The site on this DUF1876 domain-containing protein from Mycobacterium posed a problem of mixed chemistry. Its strands presented valines, glycines and a tryptophan, interspersed with and bordered by charged side chains, so a binder had to cover nonpolar surface while accommodating charges that prefer water.

Target sequence: MTTIPDNIAPVHAPPDAIEVHDWVPRGEGLAVRVFDGTVREAAGFTIQVGGVQHENGTCRRWVGIEAAGRTVGATMEPESIRQLSAALSAAADEIEARR

Starting nanobody (VHH): QVQLVESGGGLVQPGGRLRLSCAASGFFSFFFIMQWYRQSPGTERELVAAIINPPGEKDYGDSVKGRFTISRDNAKTTVYLEMNSLKPEDTATYYCSATMKSGRYWGRGTQVTVSS

Backbone model:
């Protein structure tokens, strides 16, 4: 085996994947692949769902945000996304309160 | 038009250190995997290190664990390989690889030679 184990061929794509990338080996472990989920656009931001799938089928998912052709911060788990959403809403409320 | 350019290779004495860089251009994915491989003449390419984004998980081949560190500039698609406690057995051409939606890409390699 020179790069990727042949025995991972039966792993189904994640049900929410729009596209999967090629499997790649990890050092001590199983192979892994990236997958892309849905894309949303709002207020000049692009919001991308995606994740990684391990060869045992398990997945982890994150959100990436892009503005002006560049990524904005690190990818976020759902908890962090909800905290960001709440902070943005509070900031908007603060501004509107002065109208 | 993805391009990967490795740099930082050279000649170093046993016990020395080097820092390799892999600059990716034409890069376009939120989610990707970048890896370092190495190859000596007459051998197959060997996985040295990987960084999986997200969340920035790092993995290493057994022969380099504890001596090498992969890292990434969060604002760029540049990856580094910090190589410490170098041994003659680490002599190889080191290649950067990136795997993304459009396929798997390789740099041209940079030579590392560990010799007294």

All structures and binding changes came from a computational prediction of each variant's interface, and none was measured. Each design added mutations to the reference, meaning the best nanobody so far, and was compared with it. Residues belong to the nanobody unless identified as the target's.

## Design 1: F30P and T99R

Predicted affinity fell with F30P in CDR1 and T99R in CDR3. F30 had spread across target Q48, G64, I65, E66 and T71, of which the compact proline reached only G64 and E66. R99 added a salt bridge to target D22, but Q35 lost its hydrogen bond to the backbone of target P25. The losses may have outweighed the new charge pair.

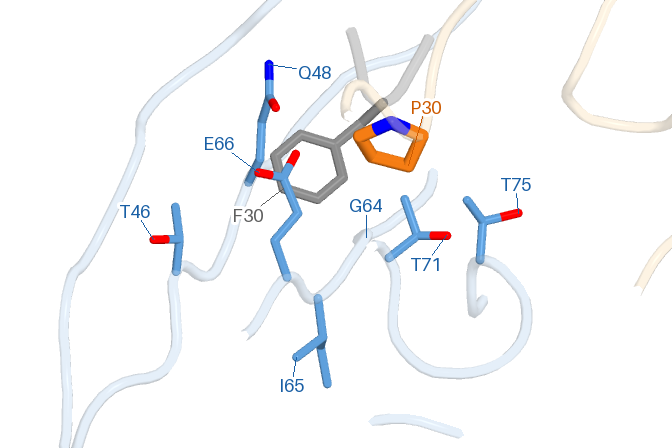
F30P near target Q48, G64 and E66, with the old side chain gray, the new one orange and target residues blue. Throughout, dashed lines are the polar contacts of just the one model drawn; the text follows the consensus of the predictions, so the two can differ.

## Design 2: M100N and K101M

The CDR3 mutations M100N and K101M came out behind in the prediction. Position 100 only grazed the target in either form. M101 kept the backbone hydrogen bond to target H21 and leaned toward target D36 and Q48, but being uncharged, it gave up lysine's salt bridge with target E19, a possible cost.

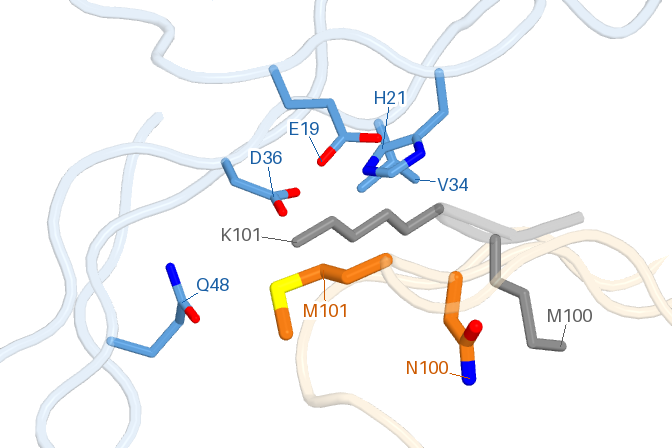
K101M and M100N with target E19, H21, D36 and Q48.

## Design 3: F31A and K101R

F31A in CDR1 and K101R in CDR3 left predicted affinity about unchanged. F31 had covered target V34, Q48, V49, G50 and W62, whereas alanine touched only the tryptophan. In a shifted pose, R101 formed a salt bridge with target D36 and a hydrogen bond to target Q48, perhaps compensating for the missing ring.

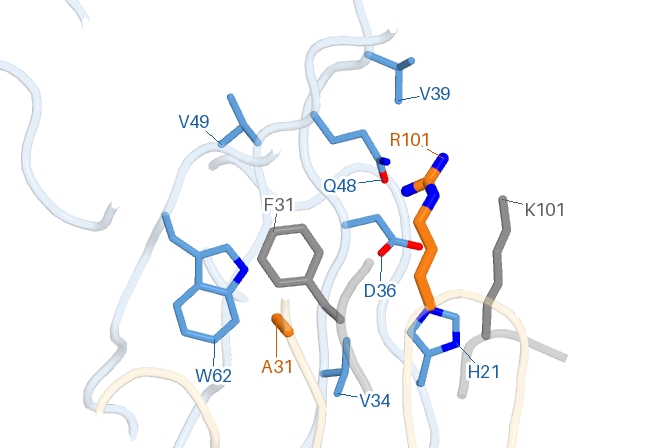
F31A and K101R with target D36, Q48 and W62.

## Design 4: F31L and P54V

With F31L in CDR1 and P54V in CDR2, the design came out level in the prediction. Leucine reached less far than phenylalanine but still lay against target G50 and W62. Valine took over proline's contacts with target W62 and T75, so enough nonpolar coverage apparently survived. The starting nanobody remained the reference.

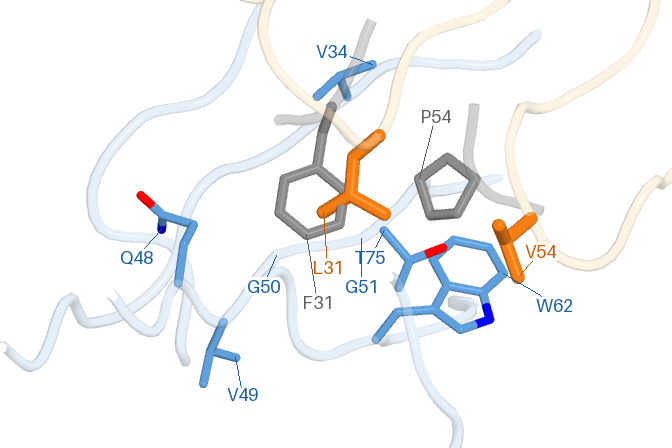
F31L and P54V with target G50, W62 and T75.

## Design 5: I52L and P55W

Predicted affinity rose with I52L and P55W, both in CDR2. P55 had met only target W62, while the broad tryptophan also reached target R60, M76 and E77. L52 retained target V32 and added target R26. The wider coverage plausibly outweighed the loss of E57's salt bridge to that arginine. Both mutations entered the new reference.

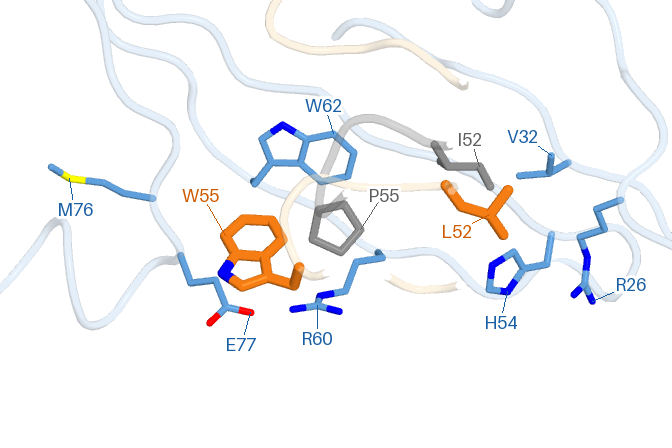
P55W and I52L with target R26, V32, R60 and W62.

## Design 6: F30G and D59Y

F30G in CDR1 and D59Y in CDR2 made little difference to predicted affinity and were not kept. Glycine surrendered the ring's extensive contacts but made a backbone hydrogen bond to target E66. Y59 rested against target R26 without the former salt bridge. New contacts elsewhere, including L52 with target V52, may have balanced these losses.

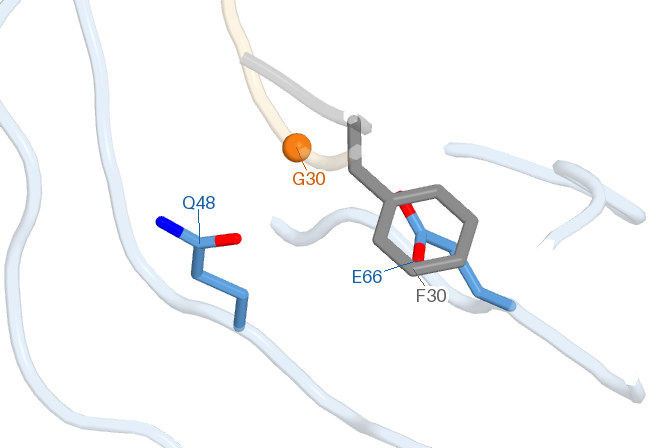
F30G with target Q48 and E66, the old binder laid onto the new pose.

## Design 7: F28I and W55I

F28I in CDR1 and W55I in CDR2 came out ahead in the prediction. Position 28 lost its contact with target T71, and the smaller I55 settled against target W62 and T75. L52 now met target V52 and W62, and E57 formed a salt bridge with target R60. A compact hydrophobic residue may have let the whole loop seat better, though neither mutation was tested alone. This design became the reference.

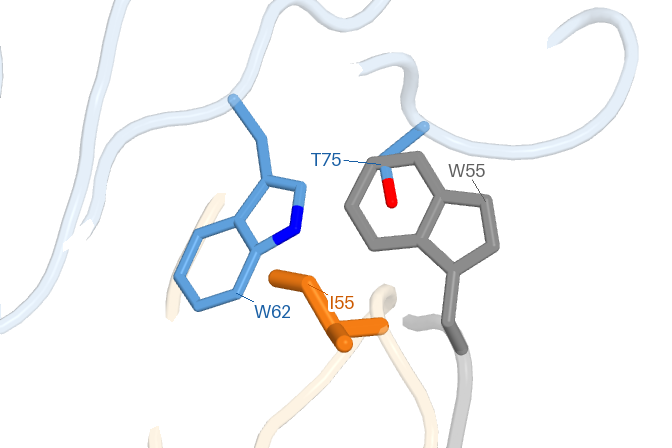
W55I with target W62 and T75, the old binder laid onto the new pose.

## Design 8: E57Y and R104Y

Predicted affinity was far lower with E57Y in CDR2 and R104Y in CDR3. Y57 replaced the salt bridge to target R60 with a hydrogen bond and close contact. Position 104, previously marginal, now engaged target I4, D22 and W23, while Q35 lost its hydrogen bond to target P25. The added aromatic surface apparently could not repay the disrupted polar pairings.

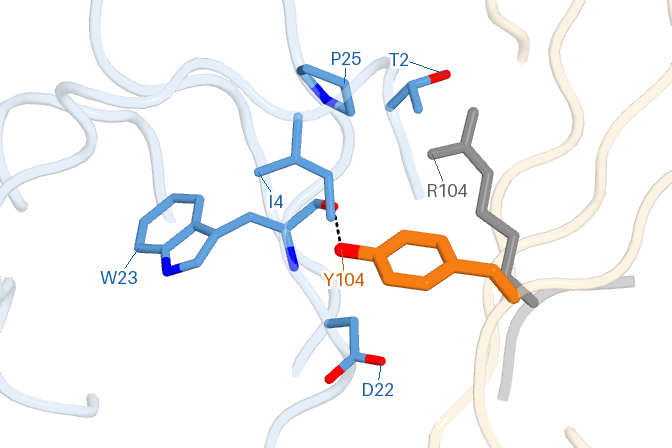
R104Y with target I4, D22, W23 and P25.

## Design 9: F30R and T99L

F30R in CDR1 and T99L in CDR3 sent predicted affinity sharply down. In the reference, F30 lay across target Q48, G64 and E66, and T99 sat against target D22 and V24. The variant could not be placed reliably, so there were no new contacts to explain the drop.

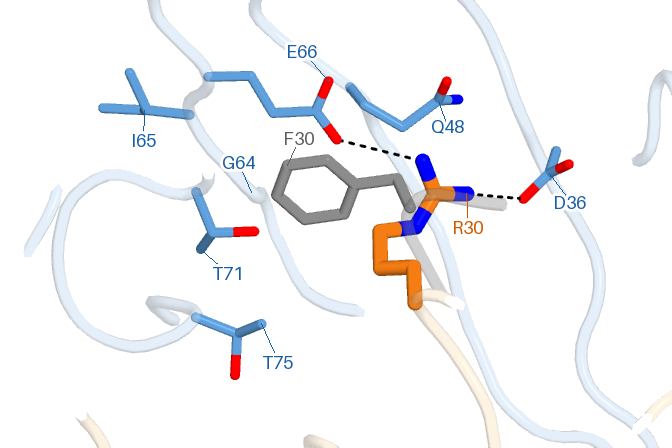
F30R with target Q48, G64 and E66.

## Design 10: F30L and I33V

The CDR1 pair F30L and I33V finished about even with the reference in the prediction and was not retained. Leucine preserved the contacts with target Q48, G64 and E66, suggesting that an aromatic ring was unnecessary there. The shorter V33 held target V24 but no longer reached target V34.

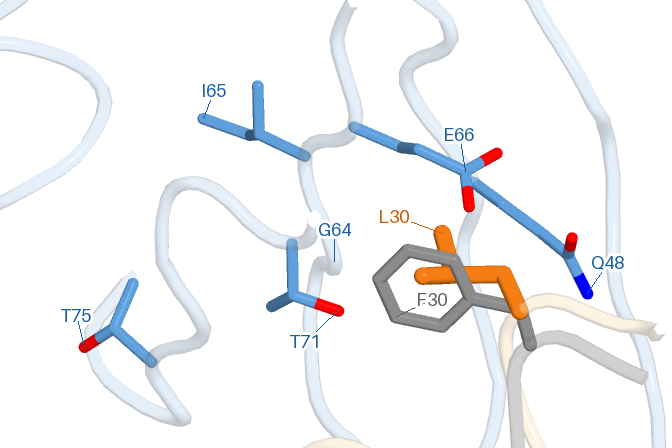
F30L with target Q48, G64 and E66.

## Design 11: F32R and G103V

F32R in CDR1 and G103V in CDR3 came out far behind in the prediction. The original residues had only brushed target V34 and D22, respectively, and neither replacement made steady contact. Yet the pose shifted, and L52 left target V52 and W62. These positions may have supported loop shape, which a new charge or the loss of a flexible glycine can disturb.

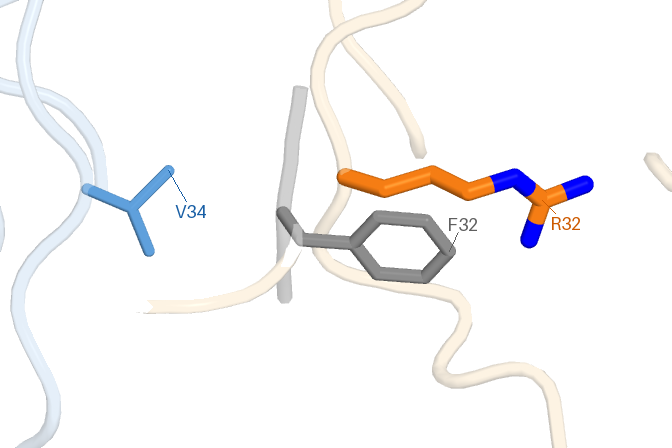
F32R with target V34.

## Design 12: F30D and F31P

Predicted affinity fell steeply with F30D and F31P in CDR1. The phenylalanines had together covered target Q48, G50, W62, G64 and E66, but both replacements disengaged as the pose moved. Aspartate may have been repelled by target E66, and proline may have distorted the loop.

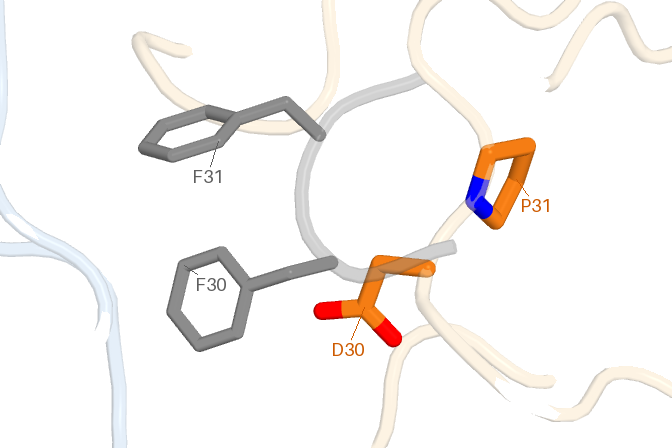
F31P and F30D, the old binder laid onto the new pose, with no target residue close enough to draw.

## Design 13: F31Y and F32L

The CDR1 mutations F31Y and F32L gave a much lower predicted affinity. Y31 lost phenylalanine's hold on target Q48, G50 and W62, L32 made no lasting contact, and the binder shifted. Since alanine and leucine had been tolerated at 31, the cause might have been a hydroxyl that was hard to bury, or the loss of F32's support.

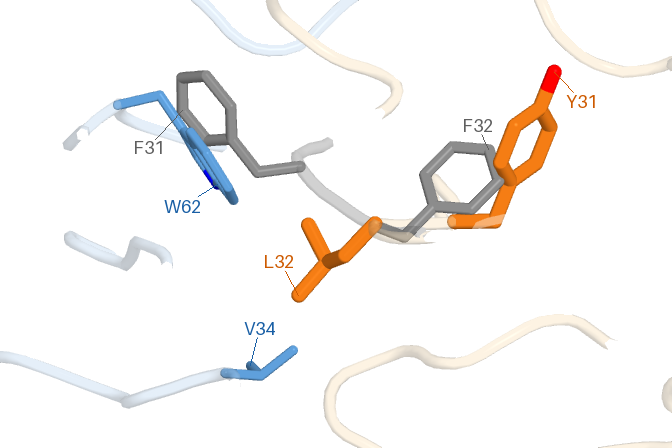
F31Y and F32L with target V34 and W62, the old binder laid onto the new pose.

## Design 14: S29T and F30Y

With S29T and F30Y in CDR1, the design landed far behind in the prediction. Position 29 lost a glancing contact with target H21, and Y30 exchanged target Q48 for T71. In CDR2, L52 parted from target W62 and E57 lost its salt bridge to target R60, suggesting that small additions to one loop had unsettled another.

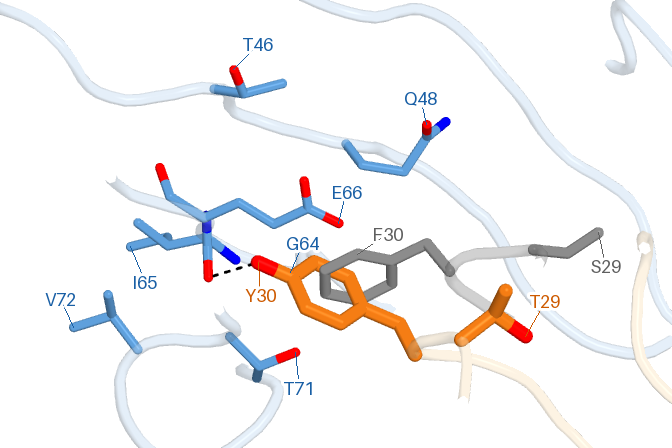
F30Y and S29T with target Q48, G64, E66 and T71.

## Design 15: S29N and L52W

Predicted affinity dropped greatly with S29N in CDR1 and L52W in CDR2. N29 found no stable partner. W52 reached target R26, V32 and V52 but lacked leucine's contact with target W62, while I33 lost target V24 and T99 lost target D22. The bulky ring may have pried at the interface, although losing S29 could also have mattered.

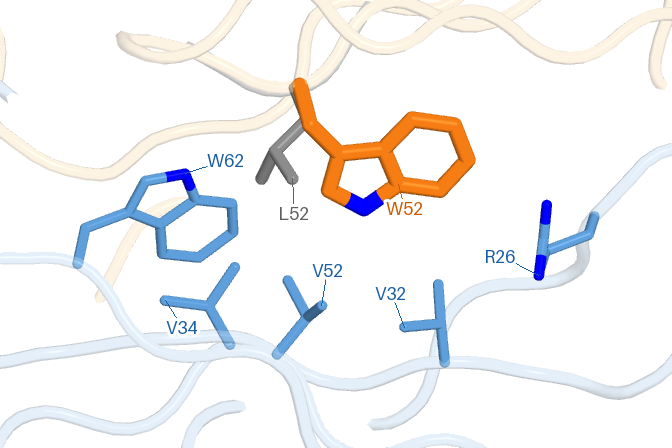
L52W with target R26, V32, V52 and W62.

## Design 16: F30L and E57N

Predicted affinity held roughly steady with F30L in CDR1 and E57N in CDR2, and the reference stayed. Leucine again matched phenylalanine's contacts. N57 only skimmed target R60 and W62, so the salt bridge appeared dispensable here, and its loss alone probably did not explain design 8.

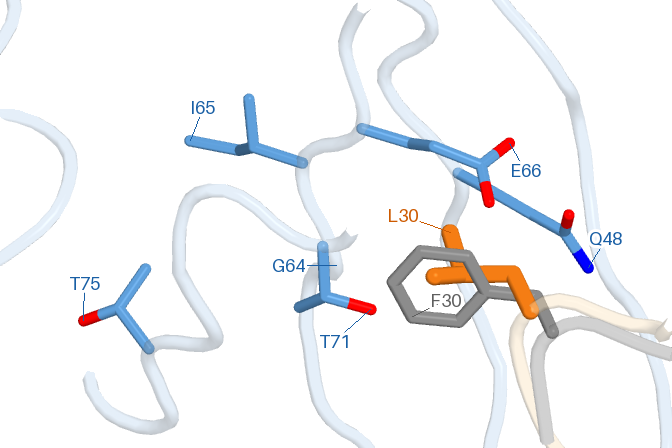
F30L with target Q48, G64, E66 and T71.

## Design 17: I55T and K101N

I55T in CDR2 and K101N in CDR3 left predicted affinity far lower. I55 had nestled against target W62 and T75, and K101 against target H21. Both replacements offered less hydrocarbon surface, but without a dependable modelled arrangement, the cause remained uncertain.

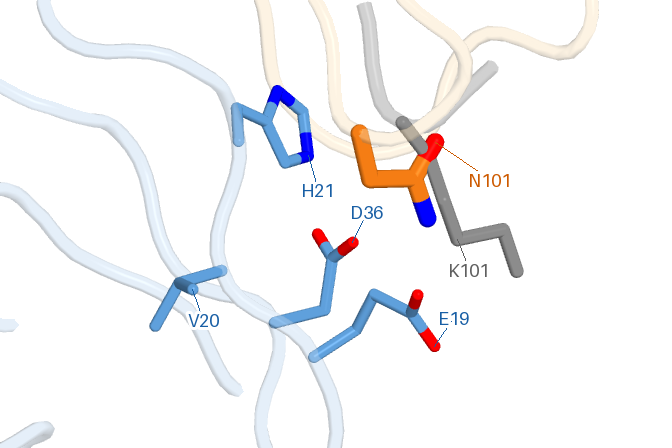
K101N with target E19, H21 and D36, the variant laid onto the earlier design's pose.

## What the predictions favored

Design 7 was the best overall, carrying F28I, I52L and P55I relative to the start, with a much higher predicted affinity and a confidently modelled interface.

Final sequence: QVQLVESGGGLVQPGGRLRLSCAASGFISFFFIMQWYRQSPGTERELVAAILNPIGEKDYGDSVKGRFTISRDNAKTTVYLEMNSLKPEDTATYYCSATMKSGRYWGRGTQVTVSS

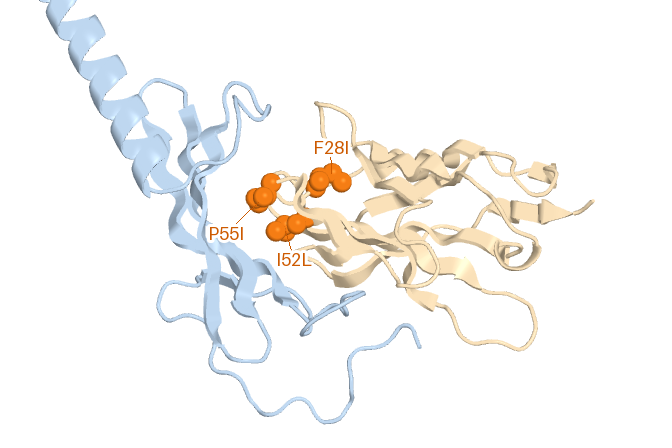
The final complex, with the target pale blue, the binder pale orange and side chains that differ from the start as orange spheres.

The predictions favored nonpolar side chains over the target's strands. Phenylalanine or leucine suited position 30 above target G64 and position 31 beside target G50 and W62, although smaller residues were tolerated in some pairings. I33 covered target V24 and V34. In CDR2, the favored combination was medium-sized aliphatic residues at 52 and 55, both against target W62.

Around this core, Q35 hydrogen-bonded to the backbone of target P25, T99 met target D22 and V24, and K101 lay along target H21. E57, D59 and framework K65 paired with target R60, R26 and E28, respectively, though the bridges from 57 and 59 appeared replaceable.

Because mutations came in pairs, the cautions applied to combinations. The predictions disfavored designs with charge at 30, proline or tyrosine at 30 or 31, tryptophan at 52, threonine at 55, tyrosines at 57 and 104, larger residues at 99, or uncharged ones at 101. They also favored keeping S29, F32 and G103, despite how little those residues touched the target.